# Minibinder interface with a Pseudomonadota regulatory protein

The target is a regulatory protein from Pseudomonadota, or possibly one domain of it.

Target sequence: MRKLRRDFLVATADIDWIQASGNYVNLHVRGHDYPLRSTMAAIEARLDPAGFVRIHRSYLVNLGQVQAIEPIDSGDARVHLRDATVLPCSRSHLAGFRAHAGQGAVTPKTDPLMA

Starting binder: MSKKEILKEFQKVFEEMDRLIREARAAGREDIIKFNFFFLDEPENPSKEDLKENLEYFLAGLKENLKFAKNEEDRKILERNIRKIERLIKALEQ

This is the structural model for those sequences.
Amino acid sequence: MRKLRRDFLVATADIDWIQASGNYVNLHVRGHDYPLRSTMAAIEARLDPAGFVRIHRSYLVNLGQVQAIEPIDSGDARVHLRDATVLPCSRSHLAGFRAHAGQGAVTPKTDPLMA
Amino acid sequence: MSKKEILKEFQKVFEEMDRLIREARAAGREDIIKFNFFFLDEPENPSKEDLKENLEYFLAGLKENLKFAKNEEDRKILERNIRKIERLIKALEQ
């Protein structure tokens, strides 16, 4: 399975994060983007809510890939992923994200004062 | 069956299973949503080998979900679609 032998299918468990882009969503899998004609709402409806959370109108994230949450002065946050990707979390999504992540599920490695 | 016909039938099975998973998720059932996929734009003309590998990957996901399925109607739908996918794989081997 060297090159794109599974280009018809992406397992949801392999997705790191998802970004809306115009009429497409991009499924980000190990540094590669796979565009899919869909909406964030349609994508979210097909995901396990225990494993994925909406952090922004344009972003869904795999909770298993989250390393840290960094609050910023606006009330928004930056979500740091294991691969060093940084995604925006809007303040309207932050409370729901924290509830999904739980206090013990989000590592405090880069900010030990975060809850 | 041609590769095109097999791919069309594969897409139909995928759409039925996608609907079932969305319904299960909306109902708060977590048993059959663990092994899920997104179906991407296919290559213009996939090889028989590529198509077979994708069918086998999807089949494995259906079989895993069947192991966890608690709802009898879900099990019936999974079993029916497992048989459909198995027939498509056999058709490629001819």

All structures and outcomes here come from computed predictions of the interface, not from measurements.

## The strand and its flanking loops

Trial 1 makes the binder edit Asn36His, in the loop before the strand. Asn36 pairs its backbone with target Thr12 and hydrogen-bonds to the backbone of target Arg46. The edit is expected to enhance affinity, so this design becomes the reference, the running best on which trials are built and judged. His36 keeps the pairing, adds a hydrogen bond from its backbone to Thr12 and now rests against Arg46, which may anchor the strand's entrance better.

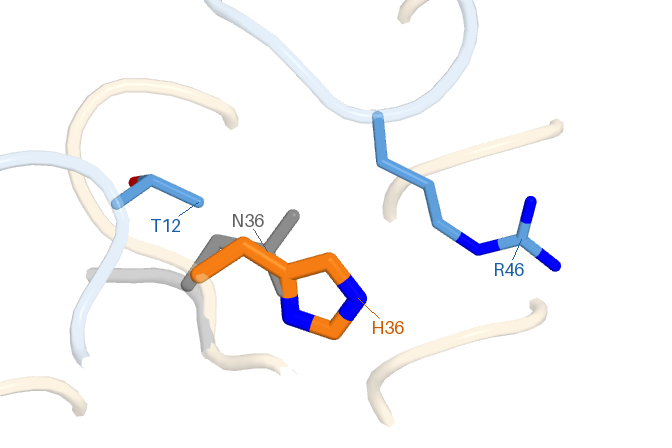
Asn36His beside target Thr12 and Arg46, with the old side chain gray, the new one orange and target residues blue. Here and below, any dashes link polar atoms that lie close in one sampled model; the text follows the consensus of the predictions, so the two can differ.

Trial 2 combines Glu30Thr + Phe37Tyr + Asp41Pro. Strand residue Phe37 lies on target Leu9, Val10 and Ala11; in the loops, Glu30 has no lasting contact and Asp41 grazes target Phe8. The set is computed to be favorable and is carried forward. Tyr37 covers the same residues, Thr30 stays free and Pro41 brushes target Pro35 and Leu36, while some contacts elsewhere disappear. Proline may stiffen its loop, but no single edit can be credited.

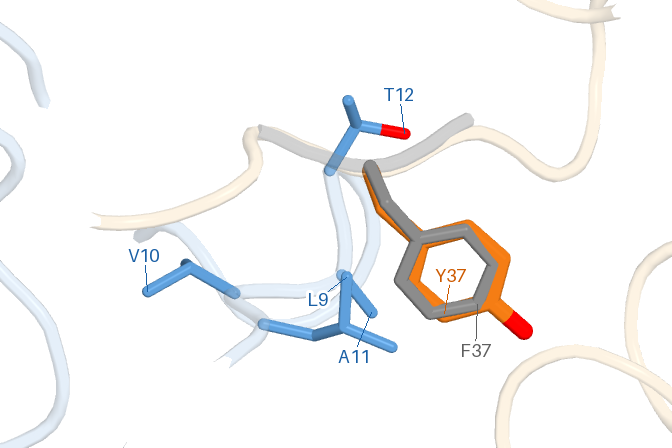
Phe37Tyr beside target Leu9, Val10, Ala11 and Thr12.

## The helices and the central strand

Trial 3 tests Phe10Asn + Arg22Leu in the binder's first helix. Phe10 touches target Phe8 and Leu9, and Arg22 sits against the like-charged target Arg46. The pair is expected to reduce affinity and is dropped. Leu22 meets target Ala45 and Arg46 without charge repulsion, but Asn10 loses contact. Removing aromatic cover from a hydrophobic patch is the likelier cost.

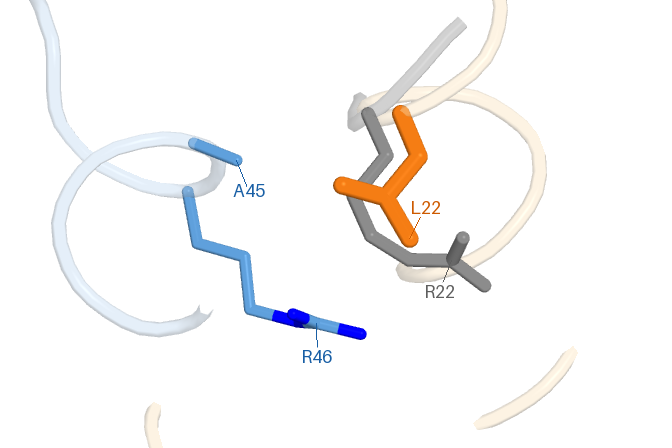
Arg22Leu near target Ala45 and Arg46.

Trial 4 is Ile32Leu + Phe39Leu + Phe68Asn. Of these, only strand residue Phe39 steadily touches the target, at Phe8 and Leu9. The computed result is unfavorable, and the reference stands. Leu39 keeps both partners, while binder Asp18, Arg25 and Pro46 lose some packing and other residues gain contacts. The edits outside the interface may disturb the binder's own fold, though neither is isolated.

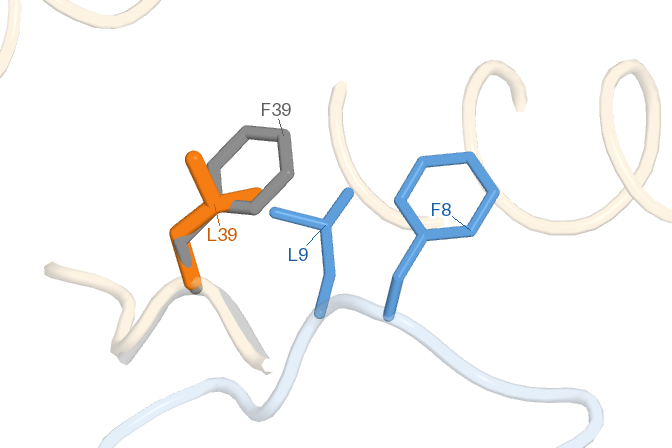
Phe39Leu with target Phe8 and Leu9.

Trial 5 edits both helices with Arg25Gln + Leu51Glu. Arg25 hydrogen-bonds to the backbone of target Glu44 and Leu47 and lies against Ala45 and Pro49; Leu51 touches target Phe8. This pair is expected to reduce affinity sharply and is discarded. Gln25 reaches only Glu44 and Ala45, and Glu51 hardly meets Phe8. Both the shorter reach and a charge beside an aromatic ring could contribute.

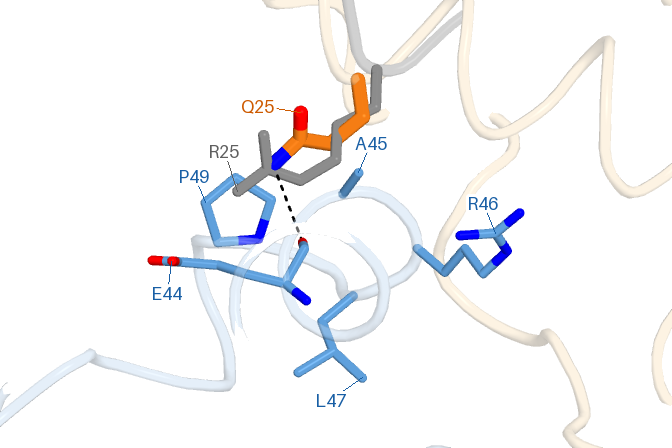
Arg25Gln with target Glu44, Ala45, Leu47 and Pro49.

Trial 6 makes Phe38Asn alone. Phe38 pairs its strand backbone with target Val10 and sits among target Thr12, Ile15, Leu27, Leu36, Ile43, Arg46 and Leu47. Computed to be strongly unfavorable, the edit is not kept. The binder can no longer be placed reliably, probably because a small polar amide cannot fill this largely hydrophobic pocket.

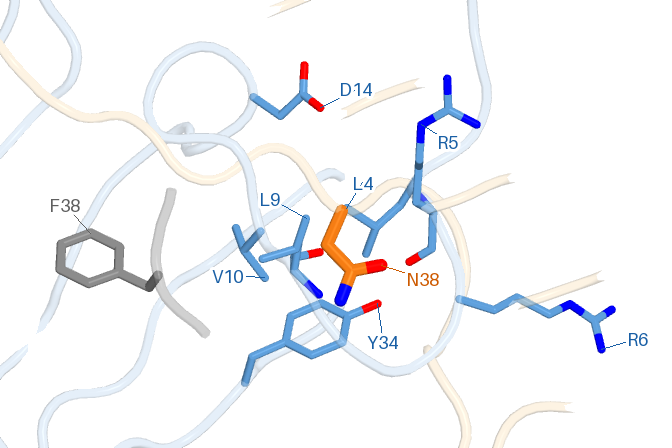
Phe38Asn, with the variant laid onto the earlier design's pose, near target Leu9, Val10 and Tyr34.

Trial 7 tries Tyr37Phe + Phe39Ile + Tyr57Val. Tyr37 covers target Leu9 through Ala11, and Phe39 touches target Phe8 and Leu9. Tyr57, in the second helix, meets target Leu9 and Ala11 and hydrogen-bonds to Asp14. Predicted affinity is about unchanged, so the reference stays. Phe37 keeps its partners, Ile39 makes only glancing contacts and Val57 has no steady ones. The contacts do not explain why these losses are tolerated.

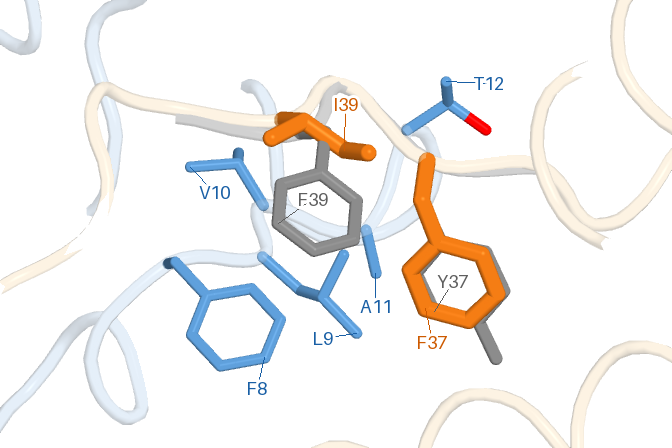
Tyr37Phe + Phe39Ile along target Phe8 through Thr12.

Trial 8 shortens an acid in the second helix with Glu53Asp. Glu53 only grazes target Arg5. The edit is computed to be roughly neutral and is not adopted. Asp53 loses that faint contact, which probably contributes little.

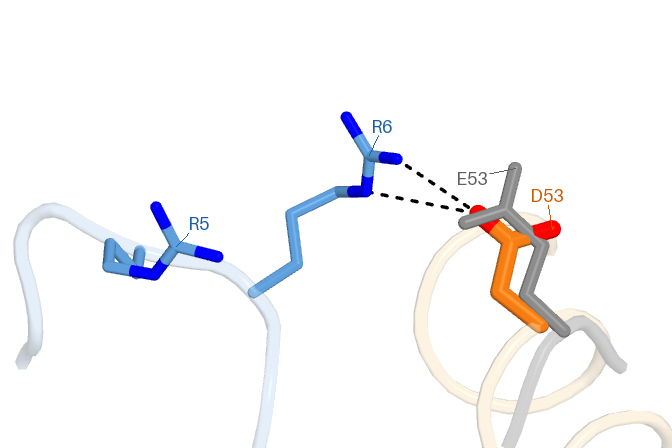
Glu53Asp near target Arg5 and Arg6.

## Around target Phe8 and Arg46

Trial 9 introduces Phe10Ile + Arg22Ala + Pro43Leu. Phe10 covers target Phe8 and Leu9, Arg22 meets target Arg46, and loop residue Pro43 also touches Phe8. A large reduction in affinity is expected, and the set is dropped. Leu43 contacts target Asp7 and Phe8, but Ala22 scarcely reaches the target, Ile10 loses contact and binder Tyr57 leaves Leu9. Thinner hydrophobic cover is a plausible cause.

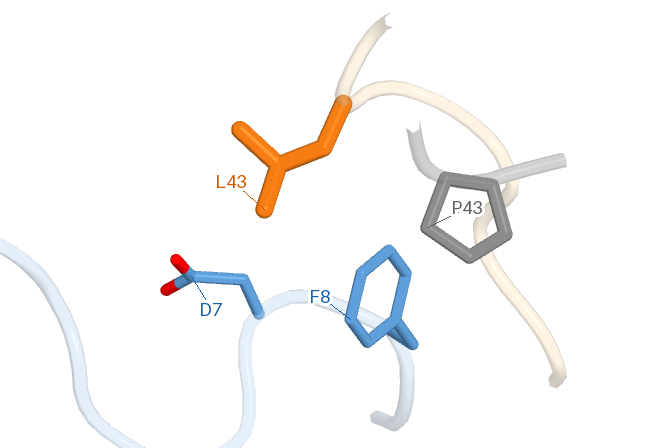
Pro43Leu beside target Asp7 and Phe8.

Trial 10 pairs Phe35Asn + Phe39Leu. Loop residue Phe35 has no steady partner, while Phe39 rests on target Phe8 and Leu9. The pair is expected to enhance affinity and enters the reference. Asn35 stays free and Leu39 keeps only Phe8, but binder Phe14 now reaches Leu9 and binder His36 regains target Arg46. A polar loop residue or the repacking may help. Since Phe39Leu also appears in trial 4, the accompanying edits seem to matter.

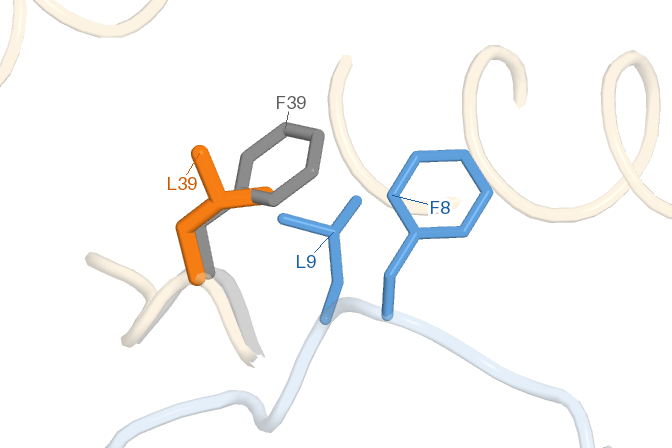
Phe39Leu beside target Phe8 and Leu9.

Trial 11 is Ile21Leu + Arg25Met + Glu42Asn. In the first helix, Ile21 touches target Arg46 and Arg25 bonds to the backbone of target Glu44 and Leu47; loop residue Glu42 lies on target Phe8. The set is computed to be highly unfavorable and is left behind. Asn42 retains Phe8, but binder Leu7 and Phe10 lose it, and Leu21 and Met25 only brush the target. Methionine cannot replace arginine's hydrogen bonds, which may explain part of the loss.

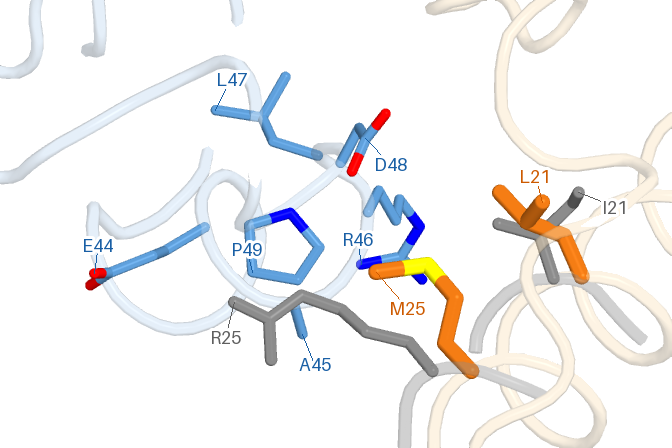
Arg25Met + Ile21Leu near target Glu44 through Pro49.

Trial 12 tests Leu40Tyr + Glu42Asp + Glu53His. Leu40, just past the strand, pairs its backbone with target Phe8 and nestles against Phe8, Val10 and Tyr34. Glu42 also touches Phe8, and Glu53 lies near the like-charged target Asp7. These edits are expected to reduce affinity greatly, so the reference holds. The binder shifts, Tyr40 and Asp42 lose contact, and His53 grazes target Tyr24. Tyrosine may be too bulky here, although it is not tested alone.

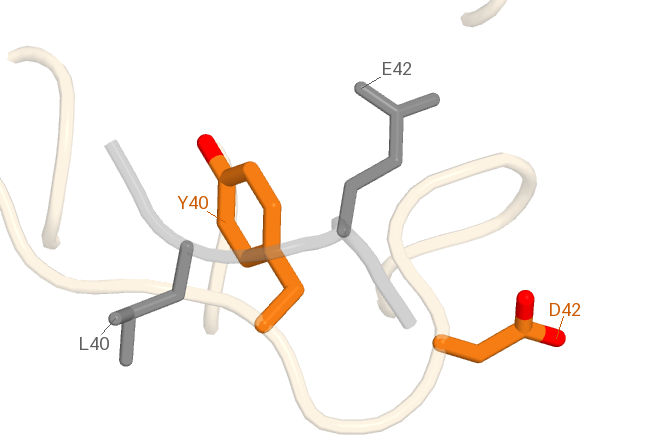
Leu40Tyr + Glu42Asp, with the old binder laid onto the new pose and no target residue close enough to draw.

Trial 13 combines Phe10Met + Arg22Glu + Glu42Asp. Phe10 and Glu42 both touch target Phe8, and Arg22 adjoins target Arg46. The prediction is strongly unfavorable, and none of the edits is kept. The binder adopts a different pose, in which Met10 skims Phe8 and neither new acid finds a steady partner, despite Glu22 being opposite in charge to Arg46. Lost packing around Phe8 may be responsible.

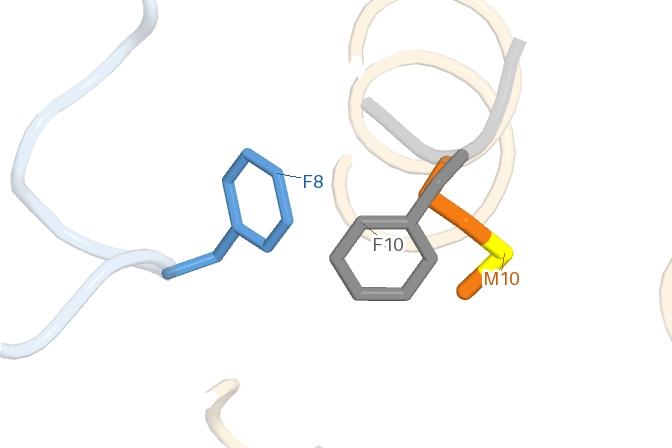
Phe10Met near target Phe8, with the old binder laid onto the new pose.

## Side chains around target Val10

Trial 14 makes Arg22Tyr + Phe38Met. Arg22 leans on target Arg46, and Phe38 fills the hydrophobic pocket. Affinity is expected to stay about level, leaving the reference in place. Met38 keeps the pairing with target Val10 and contacts target Thr12, Leu27, Leu36 and Ile43, but not Ile15, Arg46 or Leu47. Tyr22 lies against target Ala45 and Arg46. Methionine may be an adequate hydrophobic filler, or Tyr22 may offset a loss.

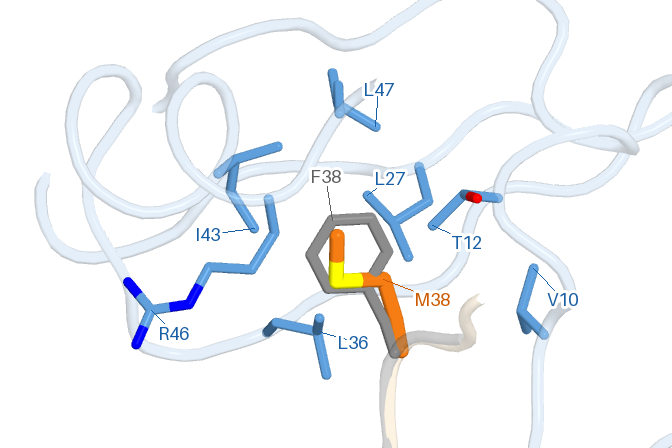
Phe38Met among target Val10, Leu27, Leu36, Ile43 and Leu47.

Trial 15 is the single edit Tyr37Asn, replacing the ring that covers target Leu9, Val10 and Ala11. It is expected to reduce affinity severely and is discarded. No reliable placement of the binder emerges. Since both phenylalanine and tyrosine serve here, the ring's broad surface probably matters more than the hydroxyl.

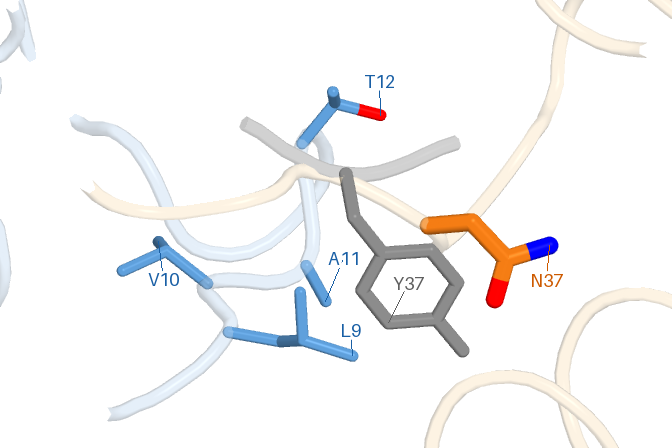
Tyr37Asn with target Leu9, Val10, Ala11 and Thr12.

Trial 16 tries Arg25Lys + Leu40Ile. Arg25 bonds to the backbone of target Glu44 and Leu47, while Leu40 sits against target Phe8, Val10 and Tyr34. The pair is computed to be unfavorable and is not retained. Both new residues keep the old contacts, and Ile40 adds target Leu36, so the contacts do not explain the result. Lysine's hydrogen-bond geometry or isoleucine's branching might fit less well.

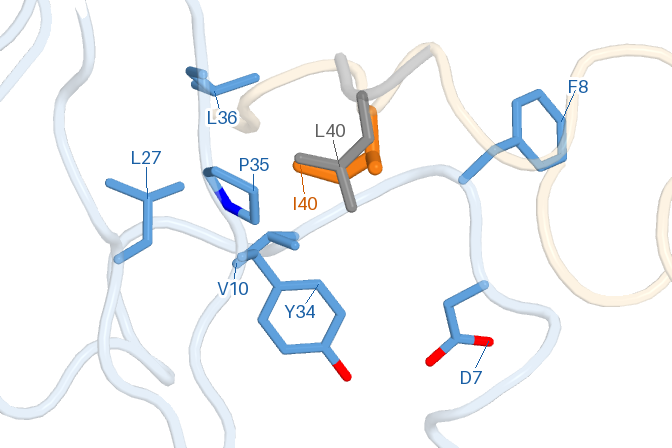
Leu40Ile among target Phe8, Val10, Tyr34 and Leu36.

## The whole interface

The best design comes from trial 10 and carries Glu30Thr + Phe35Asn + Asn36His + Phe37Tyr + Phe39Leu + Asp41Pro. Together these edits are expected to enhance affinity greatly over the start, and the interface is predicted with confidence.

Final binder: MSKKEILKEFQKVFEEMDRLIREARAAGRTDIIKNHYFLLPEPENPSKEDLKENLEYFLAGLKENLKFAKNEEDRKILERNIRKIERLIKALEQ

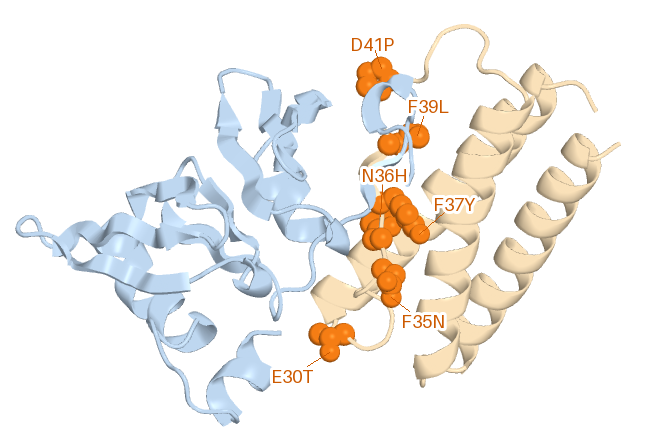
The final complex, with the target pale blue, the binder pale orange and side chains that differ from the start as orange spheres.

The predictions favor a binder whose backbone at positions 36, 38 and 40 pairs with target Thr12, Val10 and Phe8. Single edits give the clearest evidence on side chains, supporting histidine at 36, an aromatic ring at 37 and a large hydrophobic residue at 38. Combined edits suggest keeping binder Phe10 over target Phe8 and Leu9, binder Leu40 against target Val10 and Tyr34, and binder Arg25 bonded to the backbone of target Glu44 and Leu47. Binder positions 22, 39, 53 and 57 accept some substitutions, at least in certain combinations.

Above all, the predictions argue against a small polar residue such as asparagine at 37 or 38. With less certainty, they also disfavor removing the ring at 10, replacing the arginine at 25 or changing the shape of the leucine at 40.